The binder covers a patch of strands and loops on its target, an acetyltransferase, where nonpolar side chains lie among charged groups and exposed backbone. It is a helical minibinder of 70 residues that meets this surface with its second and third helices.

Target sequence: MYNDLTPELVAAREQAVLLSNQYNASFSRPAAERQAILRRLLGSIGEGVHFEPTFRCEFGRNIHIGNNFYANFDCVMLDGGGIFIGDDVLLAPRVGIYTSNHAIDAAERAAGGCYAKPVRIGNRVWIGAGVHVNQGVTIGDGSVIGSGSVVTSDIPPNVVAAGVPCRVLRPITDADKTGFRP

Starting binder: SLDEELAEMPVGDLGKLGTKVDQRIMALQLELAEEEESPDKDEELMEELREEIAALKEISERIRAAMQAR

Here is the predicted structure of the unmutated complex.
């Protein structure tokens, strides 16, 4: 449990708003310029990291992303507990990743009480539109999360999972291959 | 030591290691659950799985702490 309302955290959120505004406003600017803004906003990124507008995050500095990441419109990351994303990840529109919860006790919540637990997303994960990922969840490599899901527990690698709460529906197998070639 | 090695890893590599450890934990939890439902369950195997899961969970927590210290 930590205090969410310290002056240091308030200031850090303000800085994240300013930098994310700058990033979102840089739409259509050269990739190198946009990457430089992301490196100031985010804790660490690899190459080919891109968010469509309007990306929002609580701190930014606790977000760590690998290579070849694409997030569609209006994704949100509340990164107080840390967000760790691998390579080749796709987020559909309106995906929310939340690493903190307010205290369940109302008086503690009013005083700024918060819990934080990291979220980890593996390589080659595709998260469908309107998915919410709760604190402490690990989504394994290669998995696909169906649109509208609320992910409250870990998802193993190489599955299709969906629902509220999100559950594994089936493994991903060679039967899912279509033969597509770019 | 492990803690010293974790403290020296680049943050990106540390994050990837954490994800791999968690995926291994999930694989072992699935194996344990399948064995628990088996009519001829192997108690020695289940105990070994529980021990490995516990050890990996500790490693996962130490990785989290190392990342938090950055």
């Amino acid at each position: 449990m930590y205090n969410d309302l310290t002056p240091e955290l308030v200031a850090a959120r303000e800085q994240a708003v300013l930098l994310s505004n700058q990033y979102n406003a840089s739409f259509s600017r050269p990739a190198a310029e946009r990457q430089a803004i992301l490196r100031r906003l985010l804790g660490s990124i690899g190459e080919g990291v891109h968010f469509e507008p309007t990306f929002r995050c609580e701190f930014g500095r606790n977000i760590h992303i690998g290579n070849n990441f694409y997030a569609n419109f209006d994704c949100v990351m509340l990164d107080g507990g840390g967000i760790f994303i691998g390579d080749d990840v796709l987020l559909a529109p309106r995906v929310g990743i939340y690493t903190s919860n307010h205290a369940i006790d109302a008086a503690e919540r009013a005083a700024g009480g918060c819990y934080a637990k990291p979220v980890r997303i593996g390589n080659r994960v595709w998260i469908g539109a309107g998915v919410h990922v709760n604190q402490g969840v690990t989504i394994g490599d290669g998995s696909v999360i169906g649109s509208g899901s609320v992910v409250t527990s870990d998802i193993p690698p190489n599955v299709v999972a969906a629902g509220v709460p999100c559950r594994v529906l089936r493994p991903i197998t060679d039967a899912d291959k279509t033969g597509f070639r770019p | 030591s492990l803690d010293e090695e974790l403290a020296e890893m680049p943050v990106g590599d540390l994050g990837k290691l954490g994800t791999k450890v968690d995926q291994r934990i999930m694989a072992l939890q699935l194996e344990l659950a399948e064995e628990e439902e088996s009519p001829d369950k192997d108690e020695e195997l289940m105990e070994e799985l529980r021990e490995e899961i516990a050890a990996l969970k500790e490693i996962s927590e130490r990785i989290r702490a190392a990342m938090q210290a950055r």

All structures and binding effects here come from computation, not experiment. Each round makes replacements in the template, meaning the best design so far. Target residues are always labelled as such; all others belong to the binder.

## Round 1

R64, on helix 3, rests against target P118. If we swap in R64->E, is the binder predicted to hold on any differently?

Result: Yes, it holds on better in the model, and this becomes the template. E64 keeps the same contact. Reversing the charge probably suits the nearby, positively charged target K117 and R120.

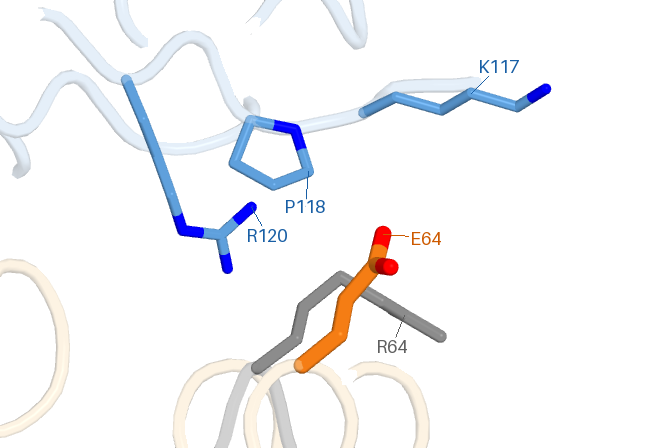
R64->E beside target K117, P118 and R120, with the old side chain gray, the new one orange and target residues blue. Each close-up shows one of several predicted models, with close polar atoms joined by dashes; the text goes by what most predictions agree on, which may be fewer bonds.

## Round 2

D3 on helix 1 has no lasting contact, T19 on helix 2 touches target R120, and M67 on helix 3 meets target F84 and P118. Would D3->E + T19->I + M67->I bind better or worse than the template?

Result: Neither; predicted binding is about the same, and the template stays. I19 adds target G122, while I67 loses target P118. The effects may be small, or may cancel.

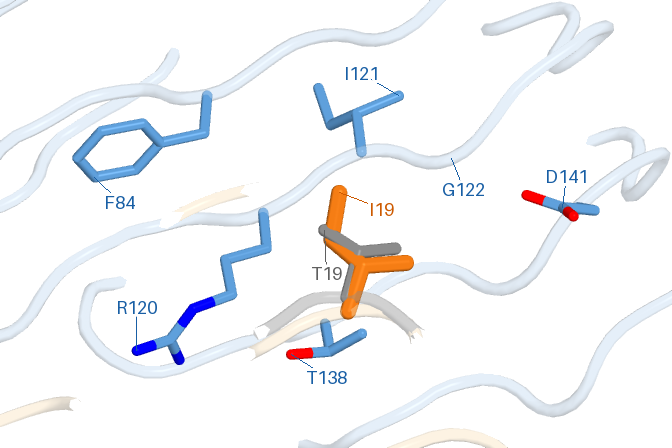
T19->I with target R120, G122 and T138.

## Round 3

On helix 2, K20 has no regular partner, while D22 forms a salt bridge with target R120 and hydrogen-bonds to target T138. Is K20->I + D22->T enhancing, neutral or detrimental for affinity?

Result: Strongly detrimental, by prediction. No reliable bound arrangement emerges, and the variant is dropped. Losing the aspartate's polar contacts is a plausible cause, though I20 may contribute.

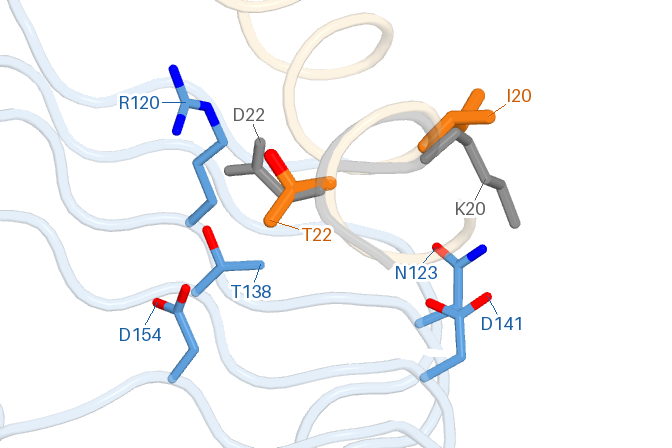
K20->I + D22->T near target R120, T138 and D154.

## Round 4

G12, on helix 2, only grazes target S44 and H64. Does G12->Q reduce affinity?

Result: No, computed affinity stays much as it is, and the template is unchanged. Q12 brushes the same residues. The backbone of G15 gains a hydrogen bond to target R120, without evident benefit.

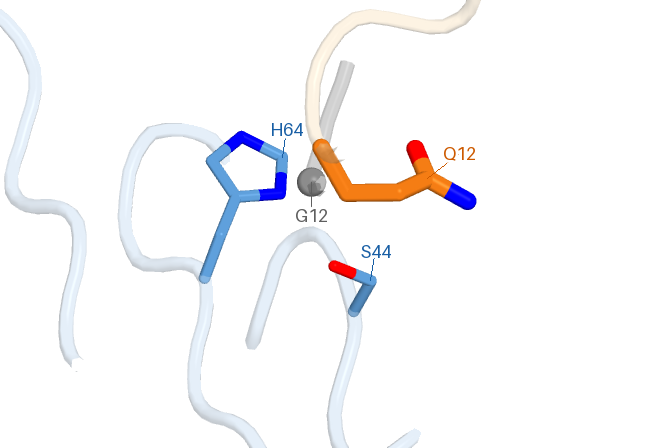
G12->Q beside target S44 and H64.

## Round 5

G15, also on helix 2, lightly touches target F84 and R120. Is G15->A predicted to strengthen or weaken binding?

Result: Predicted to weaken it greatly, so glycine stays. The variant cannot be placed on the target with confidence. The helix may approach so closely here that even a methyl group has no room.

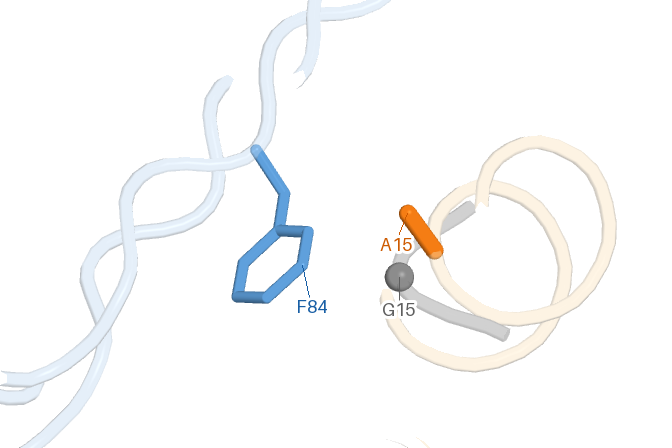
G15->A next to target F84.

## Round 6

M26, on helix 2, lies against target loop residues D154, I155 and P156. With M26->L, does the binder hold on any differently?

Result: Yes, its predicted hold loosens, and methionine stays. L26 loses target I155. Leucine is also nonpolar, but its shorter, branched shape probably cannot reach as far as flexible methionine.

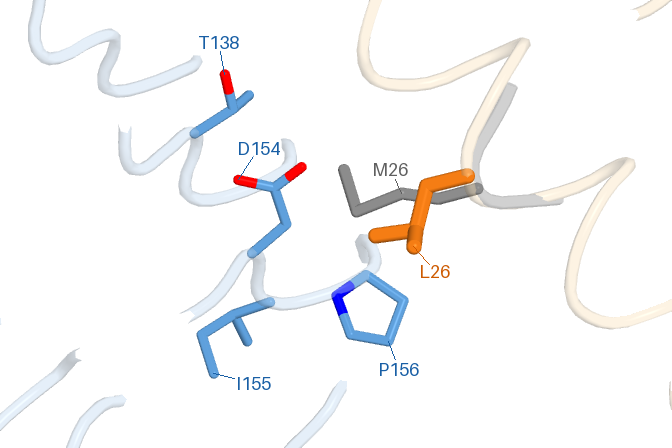
M26->L with target T138, D154, I155 and P156.

## Round 7

D22 bonds with target R120 and T138, and E64 leans on target P118. Would D22->L + E64->Q bind better or worse than the template?

Result: Far worse in the prediction, with no dependable complex, so neither is kept. Leucine cannot make aspartate's polar bonds, and both replacements remove negative charge near target R120. Either could be responsible.

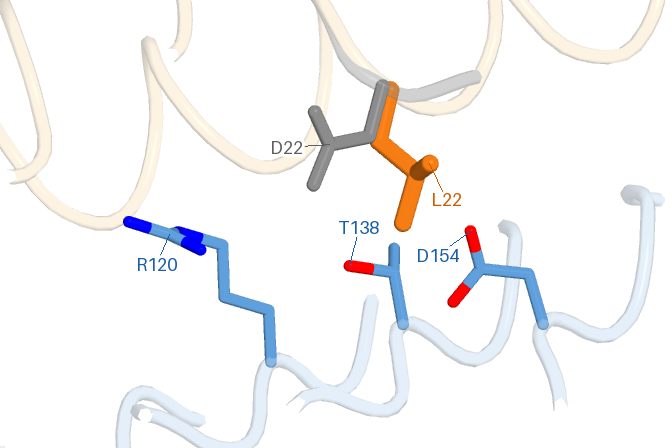
D22->L, laid onto the template's pose, with target R120, T138 and D154.

## Round 8

G12 skims target S44 and H64, while M67 sits against target F84 and P118. How would you classify G12->K + M67->I: enhancing, neutral or detrimental?

Result: Strongly enhancing for predicted affinity, and both enter the template. K12 settles against target H64, and I67 keeps target F84. Since I67 appeared in the neutral round 2, lysine is the likelier contributor, but neither is tested alone.

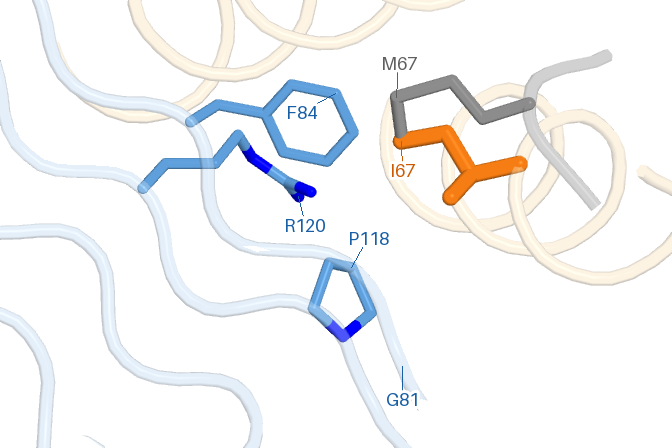
M67->I among target G81, F84, P118 and R120.

## Round 9

T19 rests on target R120. Does T19->Q reduce affinity?

Result: Yes, it reduces modelled affinity, and threonine stays. Q19 keeps that contact, adds target G122 and hydrogen-bonds to the backbone of target I139. These gains do not explain the decline.

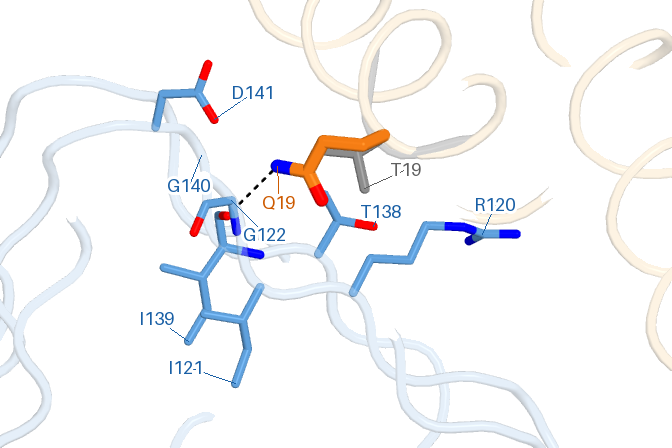
T19->Q with target R120, G122 and I139.

## Round 10

Q23, on helix 2, lies over target G140 and D141, hydrogen-bonding to the latter's backbone. Is Q23->K predicted to strengthen or weaken binding?

Result: Predicted to weaken it severely, leaving no convincing bound structure, so glutamine stays. Lysine might seem a natural partner for target D141, but it probably cannot reproduce the amide's fit against the backbone.

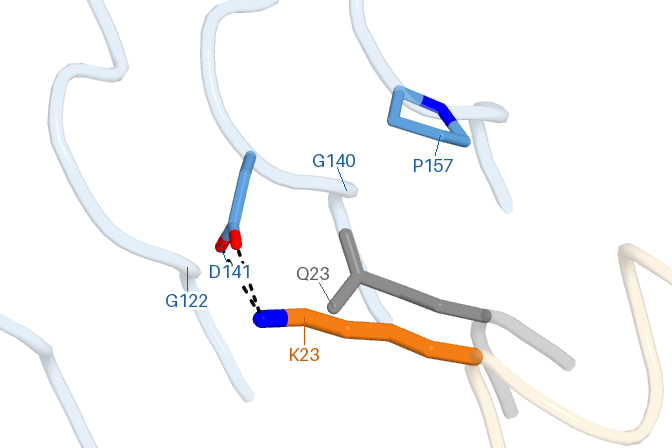
Q23->K near target G140, D141 and P157.

## Round 11

K12 touches target H64, and E64 touches target P118. D22 bonds with target R120 and T138, and sits near the like-charged target D154. If we swap in K12->R + D22->N + E64->D, does the hold change?

Result: Yes, the binder is expected to hold on better, and all three join the template. N22 keeps the hydrogen bond to target T138, while D64 now supplies the salt bridge to target R120. R12 loosely skims target S44 to G46 and H64 to G66, and V11 leaves target H64. Relieving repulsion at position 22 while preserving a salt bridge may explain the gain, though no replacement is isolated.

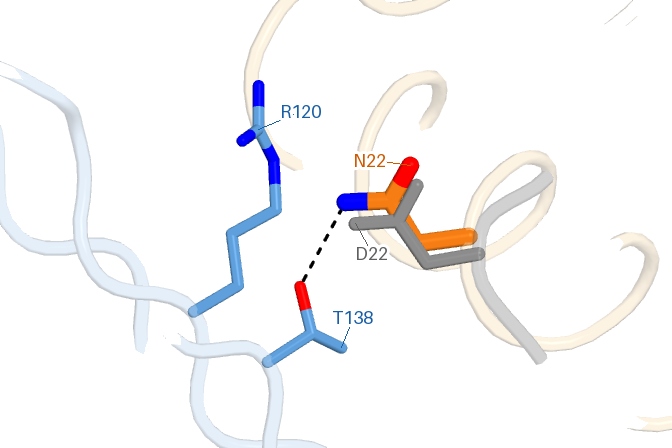
D22->N beside target R120 and T138.

## Round 12

R12 makes glancing contacts around target S44 and H64, and Q23 engages target G140 and D141. Would R12->L + Q23->S bind better or worse than the template?

Result: Far worse, as computed, and the pair is set aside. L12 grazes target S44 and H64, and S23 has no lasting contact. V11 regains target H64, while M26 loses target T138. Serine is probably too short to replace glutamine, although L12 may share the blame.

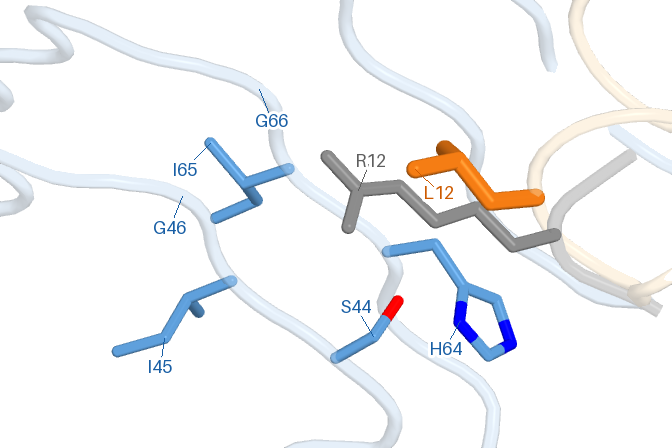
R12->L with target S44 to G46 and H64 to G66.

## Round 13

M26 nestles among target T138, D154, I155 and P156. Is M26->F enhancing, neutral or detrimental?

Result: Highly detrimental to predicted affinity, so the template stands. F26 retains only target D154 and P156. A rigid ring apparently cannot follow the contour that methionine fits.

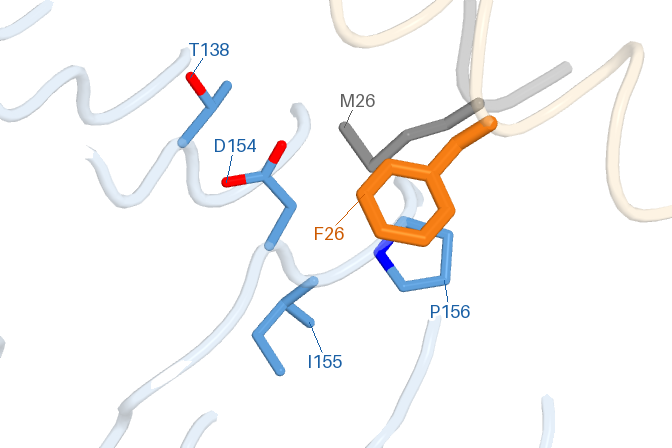
M26->F among target T138, D154, I155 and P156.

## Round 14

M26 has those same partners, and I67 contacts target F84 and P118. Does M26->T + I67->E reduce affinity?

Result: Yes, predicted affinity falls, and neither is kept. T26 reaches only target P156. E67 keeps target F84 and trades target P118 for a salt bridge with target R120. Elsewhere, V11 shifts from target F84 to target H64, R12 gains a hydrogen bond to the backbone of target I45, and Q68 loses one to target G81. Lost packing may outweigh the new polar bonds.

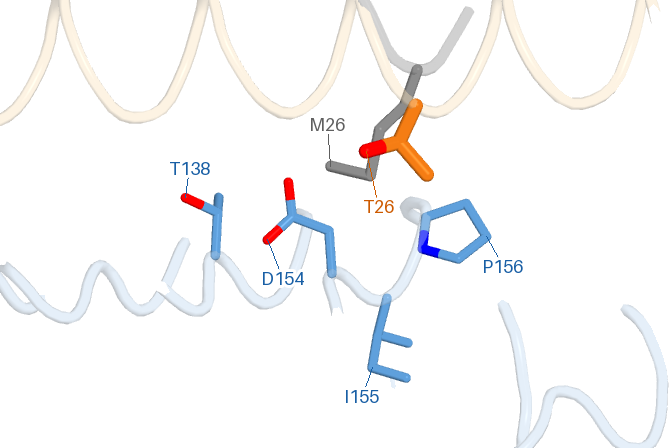
M26->T facing target T138, D154, I155 and P156.

## Round 15

I67 again starts against target F84 and P118. Is I67->T predicted to strengthen or weaken binding?

Result: Neither; predicted binding stays about the same, and isoleucine remains. T67 keeps only target F84. V11 picks up target H64, the G15 backbone hydrogen-bonds to target R120, and Q68 moves its hydrogen bond from the backbone of target G81 to that of target A116. These adjustments may offset the smaller side chain.

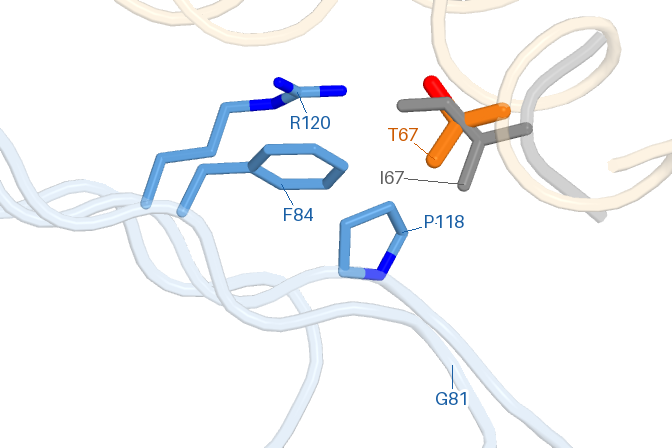
I67->T with target G81, F84, P118 and R120.

## Round 16

R12 brushes the surface around target S44 and H64, while M26 contacts target T138 and D154 to P156. With R12->D + M26->R, does the binder hold on any differently?

Result: Yes, its modelled hold is far weaker, and the template stays. D12 touches target H64. R26 hydrogen-bonds to the backbone of target D154 but loses target T138 and I155. L30 reaches target P156, and the G15 backbone bonds to target R120. Losing methionine's fit is a likely cause, though the charge reversal at position 12 may also matter.

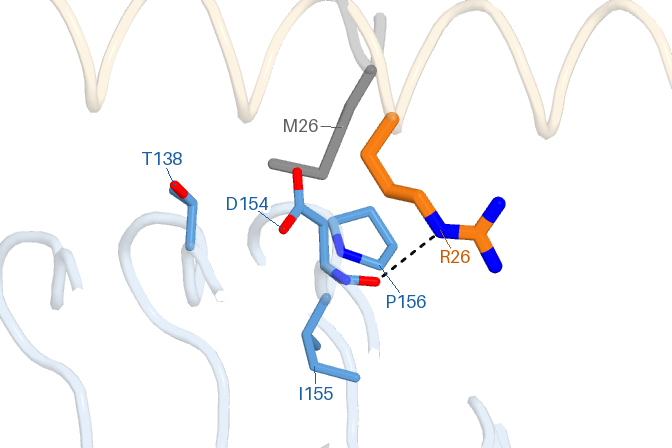
M26->R beside target T138, D154, I155 and P156.

## What the target wants

The best design is the template from round 11, which is predicted to bind far better than the start. Its net replacements are G12->R + D22->N + R64->D + M67->I.

Final binder: SLDEELAEMPVRDLGKLGTKVNQRIMALQLELAEEEESPDKDEELMEELREEIAALKEISERIDAAIQAR

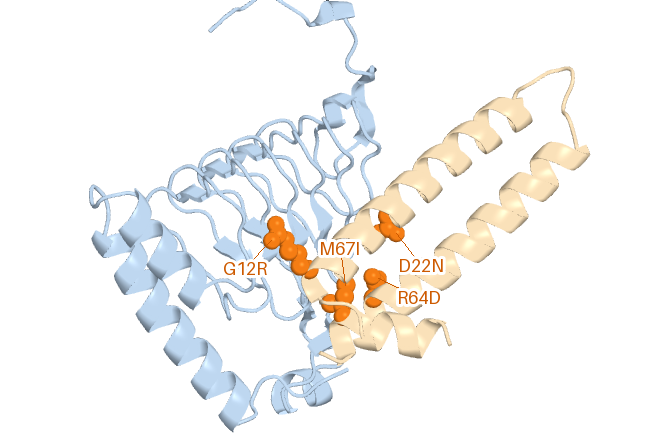
The final complex, with the target pale blue, the binder pale orange and side chains that differ from the start as orange spheres.

On helix 2, the predictions favor glycine at 15, glutamine at 23 to bond with the backbone of target D141, and flexible methionine at 26 to span target T138 and D154 to P156. At 22 they favor asparagine or aspartate, hydrogen-bonded to target T138. Lysine or arginine at 12 accompanies gains, though only alongside other replacements.

On helix 3, they favor an acidic residue at 64, near target P118 and R120. Position 67 is more tolerant, with isoleucine and threonine serving similarly against target F84. V11, T19 and Q68 complete the modelled interface.

The predictions argue against alanine at 15, glutamine at 19, lysine at 23 and branched or aromatic residues at 26. Threonine or leucine at 22, serine at 23 and arginine at 26 are also suspect, although each is seen only in combination. On this surface, an extra hydrogen bond or salt bridge does not guarantee better predicted binding, especially when close packing is lost.